Side-chain swaps in a nanobody against a cellobiose-specific IIB component

The target is the PTS system cellobiose-specific IIB component from Bacillota: MKILLICNAGMSTGILQMKLEEEAQKLHLDAEVLAIPMSEIDDHIKDSDAVLLGPQIRFAYNDVRKMVSEDKPVMVIAAQDFGIMNAEKIMNDLVEELNK

The starting binder is a nanobody, numbered sequentially rather than by an antibody scheme: EVQLLESGGGEVQPGGSLRLSCAASGFRFRIFRMSWYRQAPGKQREWVSTIGSRGSTKYAESVKGRFTISRDNAKNTLYLQMSSLRAEDTAVYYCAKQLLYSRYSPEDEESYDYWGQGTLVTVKP

Backbone model:
Amino acid sequence: MKILLICNAGMSTGILQMKLEEEAQKLHLDAEVLAIPMSEIDDHIKDSDAVLLGPQIRFAYNDVRKMVSEDKPVMVIAAQDFGIMNAEKIMNDLVEELNK
Amino acid sequence: EVQLLESGGGEVQPGGSLRLSCAASGFRFRIFRMSWYRQAPGKQREWVSTIGSRGSTKYAESVKGRFTISRDNAKNTLYLQMSSLRAEDTAVYYCAKQLLYSRYSPEDEESYDYWGQGTLVTVKP
Repeated sequence: MKILLICNAGMSTGILQMKLEEEAQKLHLDAEVLAIPMSEIDDHIKDSDAVLLGPQIRFAYNDVRKMVSEDKPVMVIAAQDFGIMNAEKIMNDLVEELNK
Repeated sequence: EVQLLESGGGEVQPGGSLRLSCAASGFRFRIFRMSWYRQAPGKQREWVSTIGSRGSTKYAESVKGRFTISRDNAKNTLYLQMSSLRAEDTAVYYCAKQLLYSRYSPEDEESYDYWGQGTLVTVKP
């Protein structure tokens, strides 16, 4: 499956993408993580299975939710988890949502 | 409730072809790895092929080049196209749903949580 990580850009976006992919590998989850800026959303959203929003763009949640079918998770990353790059918690929360 | 229903089994001459189907319901089919396994009479169940959620494929050496696994995520259906069939391919074929995440490798039976009832393929002598 494809997981979109949407952030307002920054050096930590690429690091978080790598850490999330590492967590997926530990779980044997069939997933790839792609970090994109909000400006590229139309190029990727249709091919995605889940969306993770950075906390700096939480205001976009409702707009993104409308672009994605209801069966696909759209989740805002908690600012605390984003700041410390808690990829394990972020991935576990997403997987719980996908198992619903 | 998760359900997997295999179909398309039957009798075929050596060198013949069959297409197996597995109708899936009760889960988000499109995000799961799916596999075919088979069990010949008196033998342990063996892995045949796996397809990833985005269409990546792997095959057991004994079927490579002869079998093609595919999926239709719009129809929640898994397929196995079998060609150049041999007597050794005679078995009950099972559709298997992988756990979304697991400690086990994707090739390990322990990574699968639901199995169909199977469909019998018989290759005549």

The site centres on the target's His28–Asp30 loop, with helical Leu27, Val95 and Leu98 and acidic Glu32, Asp49 and Asp71 nearby. All structures and binding outcomes here are computed, with no measurements behind them. Each design is built on the best so far, called the reference, and its swaps are kept only if it replaces that reference.

The first design is R28T/K58N/Y101G. Binder Arg28 hydrogen-bonds to the target backbone at Asp71, Glu97 and Leu98, binder Tyr101 rests against target Leu27 and Val95, and binder Lys58 has no steady partner. Computed against the reference, the outcome is negative for binding. Both contacting positions now only graze the target and the pose shifts, which may explain the loss without implicating any one swap.

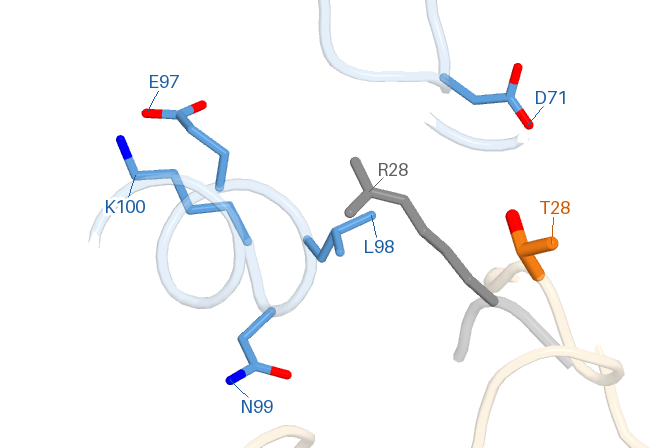
R28T near target Asp71, Glu97 and Leu98, with the old side chain gray, the new one orange and target residues blue. The close-ups each come from a single predicted structure, whose polar contacts are dashed; the text counts only contacts that most of the models share.

In I31V/G52F/R103E, binder Ile31 starts against target Met1, Asp49 and Leu98, while the glycine and arginine skim target Asp30 and His28, respectively. For predicted binding, the set is detrimental. No reliable pose emerges; phenylalanine may crowd the loop.

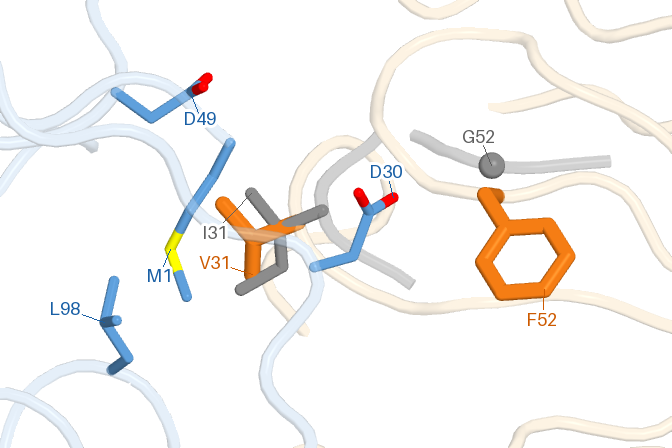
I31V/G52F with target Met1, Asp30, Asp49 and Leu98.

R28E/S53D/R103A replaces both of those arginines and binder Ser53, which hydrogen-bonds to target Met1 and Asp30. This binder is predicted to underperform the reference badly. Its placement is uncertain, but new carboxylates plausibly repel an already acidic site.

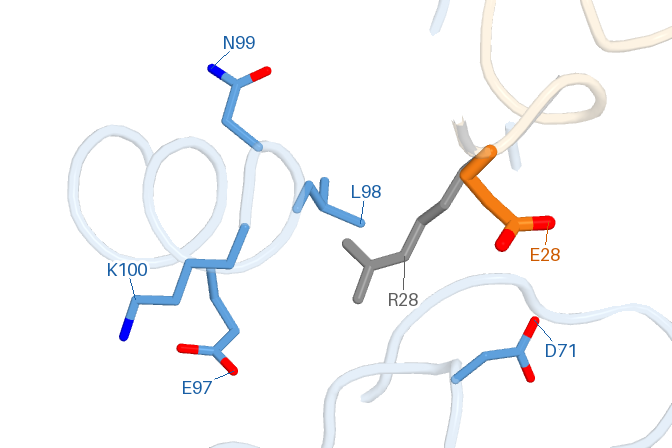
R28E, overlaid on the reference pose, near target Asp71, Glu97 and Leu98.

R30N/R33H/S53Y/S102H alters binder Ser53, the salt bridges from binder Arg30 to target Asp49 and Asp71, and two residues that hydrogen-bond to target His28. With these swaps, modelled binding is much looser. The pose is unresolved, and lost charge pairing is one possible cause.

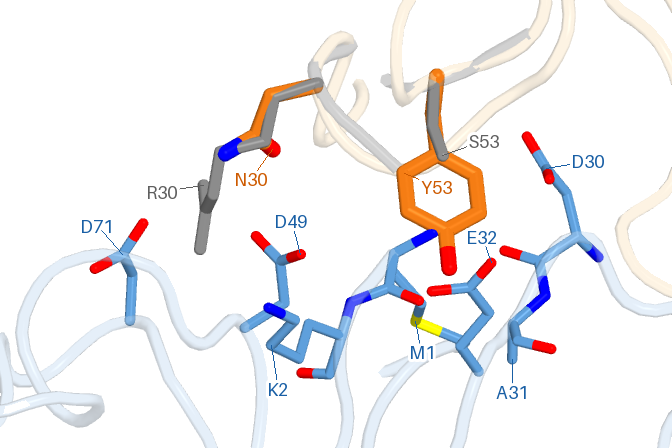
S53Y/R30N, overlaid on the reference pose, with target Met1, Asp30, Asp49 and Asp71.

R28S/F32Y/R33I/S111A exchanges two arginines that bond to the target backbone and two residues without steady contacts. The computed outcome is strongly negative relative to the reference. There is no dependable pose to explain why.

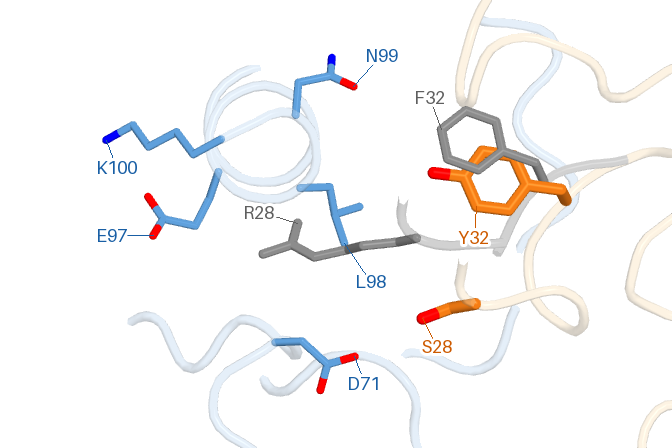
R28S/F32Y with target Asp71, Glu97 and Leu98.

In S56T/Y101G/R103Y, the original serine has no steady partner, the tyrosine meets target Leu27 and Val95, and the arginine brushes target His28. The set is predicted to benefit binding and becomes the reference. Binder Thr56 now hydrogen-bonds to target Asp30. Binder Tyr103 lies against target Lys26 and Leu27 and hydrogen-bonds to target Glu23, Asn92 and, through its backbone, His28. A ring with a polar tip seems suited to this mixed surface, though the three swaps share the credit.

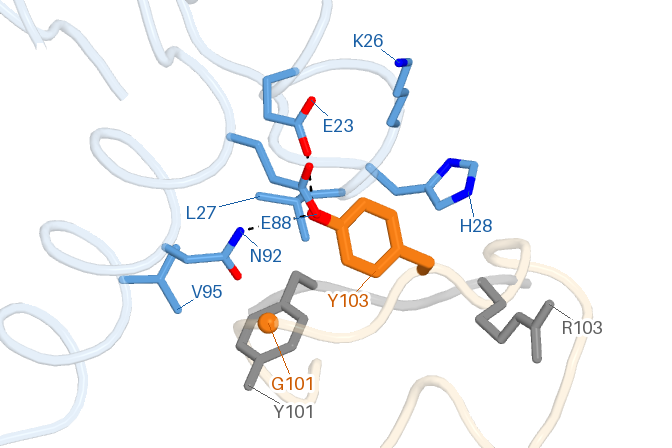
R103Y/Y101G with target Glu23, Lys26, Leu27, Asn92 and Val95.

R33L/Y104D/S111A changes two hydrogen-bond partners of target His28, along with a serine lacking steady contact. This binder is expected to outbind the reference, and replaces it. Binder Leu33 only grazes the histidine, but binder Asp104 keeps its bond, which runs through the backbone. Binder Gln98 gains a bond to the backbone of target Leu27, suggesting that CDR3 settles more favorably.

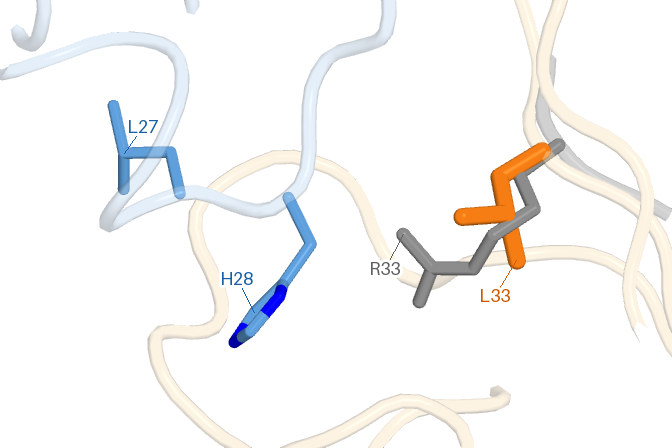
R33L beside target Leu27 and His28.

In L33Y/R54P/G101Y, the leucine and glycine touch the target only lightly, whereas binder Arg54 lies along target Asp30 to Glu32 and forms a salt bridge with the latter. Once swapped, the binder is predicted to hold far more loosely. No clear pose results, but proline can supply neither the positive charge nor a backbone NH, which may matter.

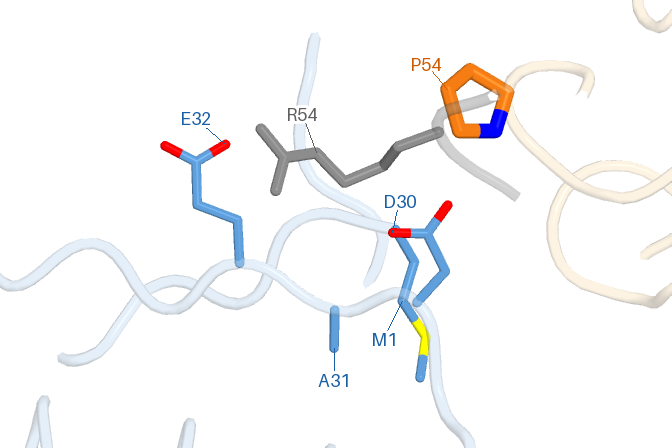
R54P with target Met1, Asp30, Ala31 and Glu32.

S53N/G55N/Y103K/P106L changes two residues bonded to target Asp30, the tyrosine spanning target Glu23 and Asn92, and a proline resting on target His28. Against the reference, the computed result is strongly negative. Binder Lys103 keeps target Leu27 and His28 but misses Glu23 and Asn92, and neither asparagine holds target Asp30. Two separate hydrogen-bond networks appear to weaken together.

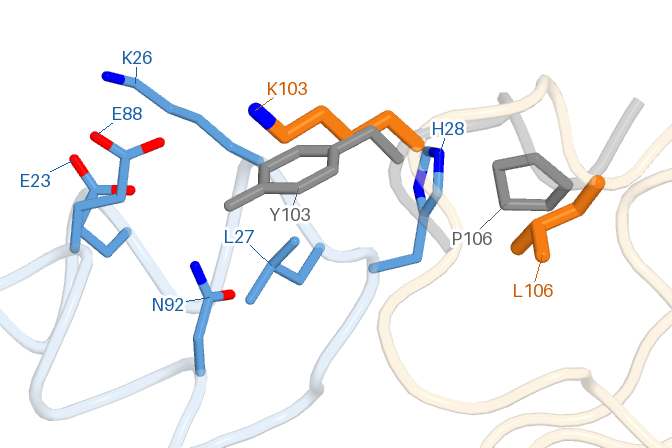
Y103K/P106L with target Glu23, Leu27, His28 and Asn92.

Of the residues replaced in R28T/F32I/K58T/D108S, only binder Arg28 has steady contacts, with target Asp71 and Leu98. For modelled binding the set is beneficial, and it is carried forward. None of the new residues engages the target steadily, but binder Arg30 gains a salt bridge to target Asp71 and binder Arg54 reaches target Met1. The benefit is probably indirect.

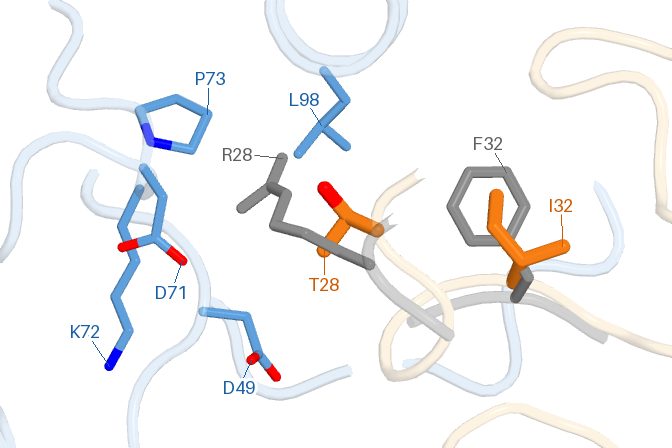
R28T/F32I near target Asp49, Asp71 and Leu98.

G55P/T56D/G101A replaces two hydrogen-bond partners of target Asp30 and a glycine skimming target Leu27 and Val95. The binder is predicted to fall far short of the reference. Its position is unresolved; proline may distort the CDR2 turn, and aspartate would face a like charge.

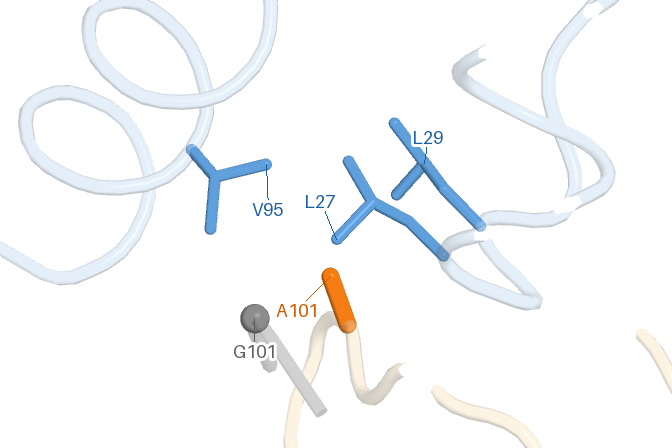
G101A beside target Leu27, Leu29 and Val95.

Before L33I/T56D/L100N, binder Leu33 grazes target His28, binder Thr56 bonds to target Asp30, and binder Leu100 sits against target Leu98 and Asn99. With the swaps in place, expected binding is much weaker. Binder Ile33 and Asn100 both contact the target, but binder Asp56 disengages, and CDR1 loses a salt bridge and some packing. Repulsion from target Asp30 is again a plausible contributor.

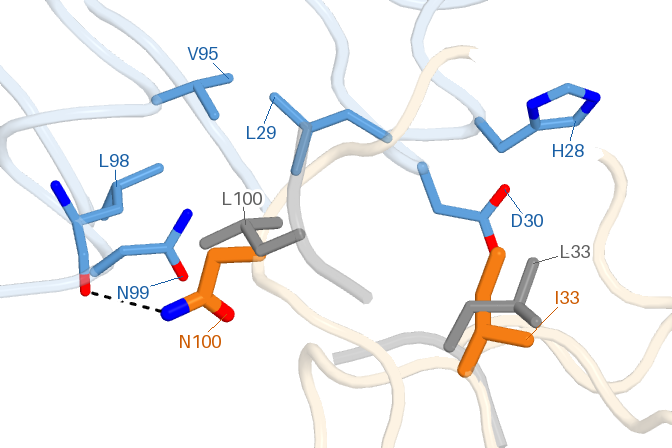
L100N/L33I with target His28, Leu98 and Asn99.

R54F/T56A/Y103D replaces side chains that pair with target Glu32, Asp30, and Glu23 and Asn92, respectively. Computed against the reference, it is strongly negative for binding. No trustworthy pose remains, perhaps because CDR2 and CDR3 lose polar anchors at once.

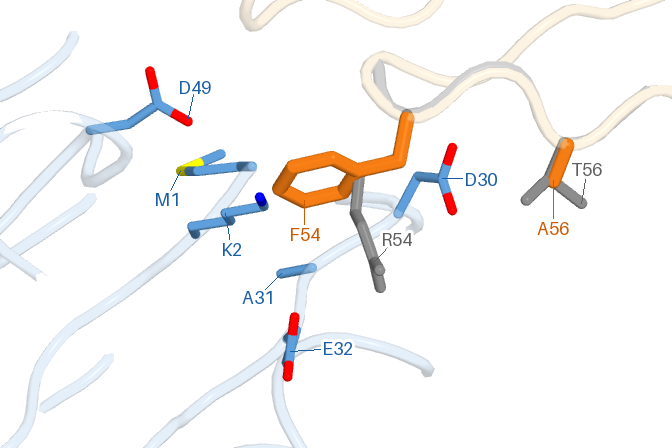
R54F/T56A, overlaid on the reference pose, with target Met1, Asp30 and Glu32.

L100Q/Y103M/P106L changes the CDR3 residues lying against target Leu98, Leu27 and His28, respectively. For predicted binding, it is highly detrimental. The new contacts are uncertain, though methionine lacks the tyrosine's hydrogen-bonding hydroxyl, which may contribute.

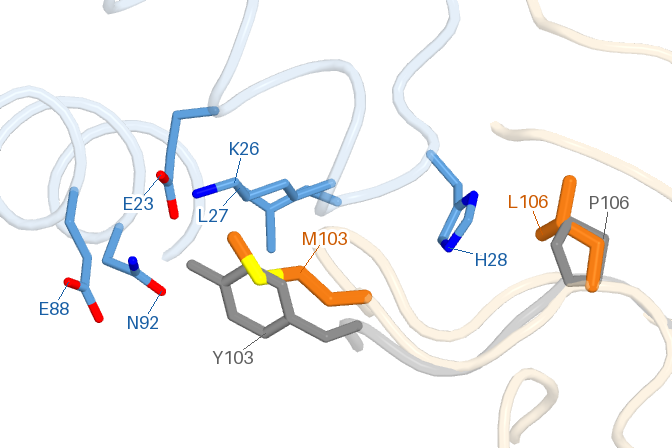
Y103M/P106L, overlaid on the reference pose, with target Glu23, Leu27, His28 and Asn92.

S53I/G101P/Y103N removes that same tyrosine, the glycine near target Val95, and a serine bonded to the target backbone at Met1, Leu29 and Asp30. This binder is modelled to trail the reference by a wide margin and cannot be placed reliably. Isoleucine may fit poorly among the backbone groups that a small hydroxyl satisfies.

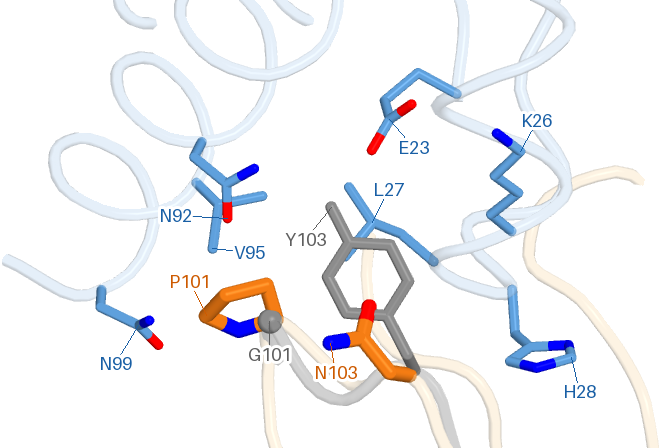
Y103N/G101P, overlaid on the reference pose, with target Glu23, Leu27, Asn92 and Val95.

In L100T/S105H/P106H, the original leucine meets target Leu98 and Asn99, while the serine brushes target His28 and the proline rests on it. So changed, the binder is predicted to bind far more loosely. The pose is unsettled; two added histidine rings might crowd the target's own.

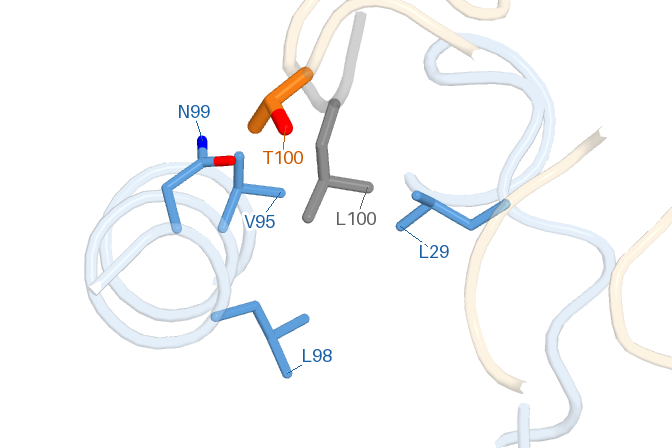
L100T, overlaid on the reference pose, near target Val95, Leu98 and Asn99.

T56N/Y103H/D104L changes the threonine bonded to target Asp30, the tyrosine reaching target Glu23 and Asn92, and an aspartate whose backbone holds target His28. The computed outcome is strongly negative against the reference. Backbone bonds to target His28 survive, but binder Asn56 only grazes its partner and binder His103 misses the tyrosine's side-chain bonds. Shape and reach seem to matter as well as polarity.

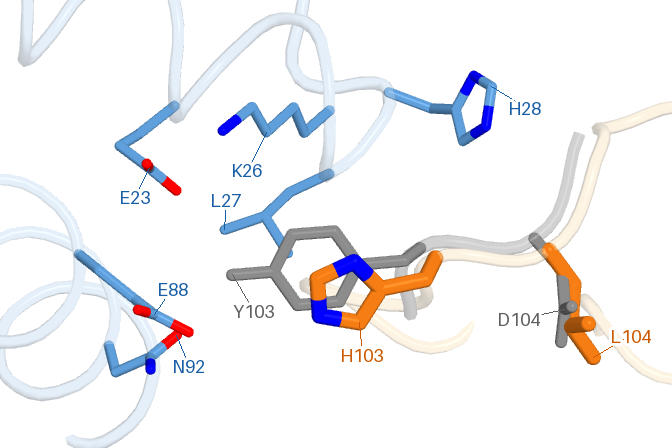
Y103H/D104L with target Glu23, Leu27, His28 and Asn92.

The best design carries R28T/F32I/R33L/S56T/K58T/Y101G/R103Y/Y104D/D108S/S111A. Its interface is confidently modelled, and it is predicted to bind far better than the start.

Its sequence is: EVQLLESGGGEVQPGGSLRLSCAASGFTFRIILMSWYRQAPGKQREWVSTIGSRGTTTYAESVKGRFTISRDNAKNTLYLQMSSLRAEDTAVYYCAKQLLGSYDSPESEEAYDYWGQGTLVTVKP

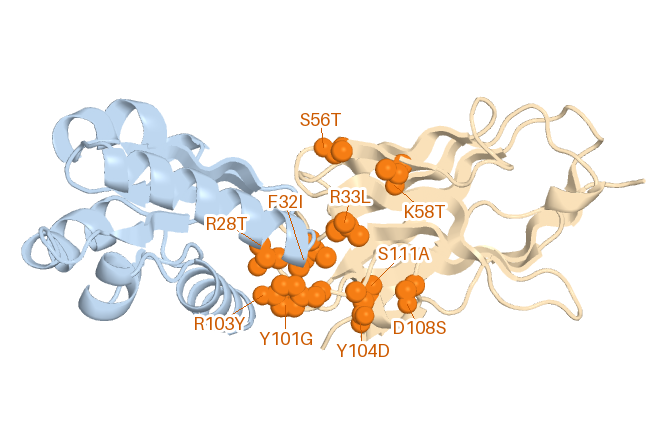
The final complex, with the target pale blue, the binder pale orange and side chains that differ from the start as orange spheres.

The predictions favor a binder that holds the target's His28–Asp30 loop with hydrogen bonds and complements the acids around it, although no swap is tested alone. In CDR1, they favor cationic Arg30 facing target Asp49 and Asp71, with hydrophobic Ile31 beside it. In CDR2, they favor small hydroxyl side chains at 53 and 56, glycine at 55, and Arg54 paired with target Glu32. In CDR3, they favor Tyr103 for its ring and hydroxyl, Gln98 for bonds to the target backbone, and nonpolar Leu100 and Pro106 for packing. The binder's Arg28, Arg33 and Tyr101 appear dispensable despite their initial contacts. The predictions disfavor designs that put acids near target Asp30, bulk at binder position 53 or proline in the CDR2 turn, or that give up binder Tyr103.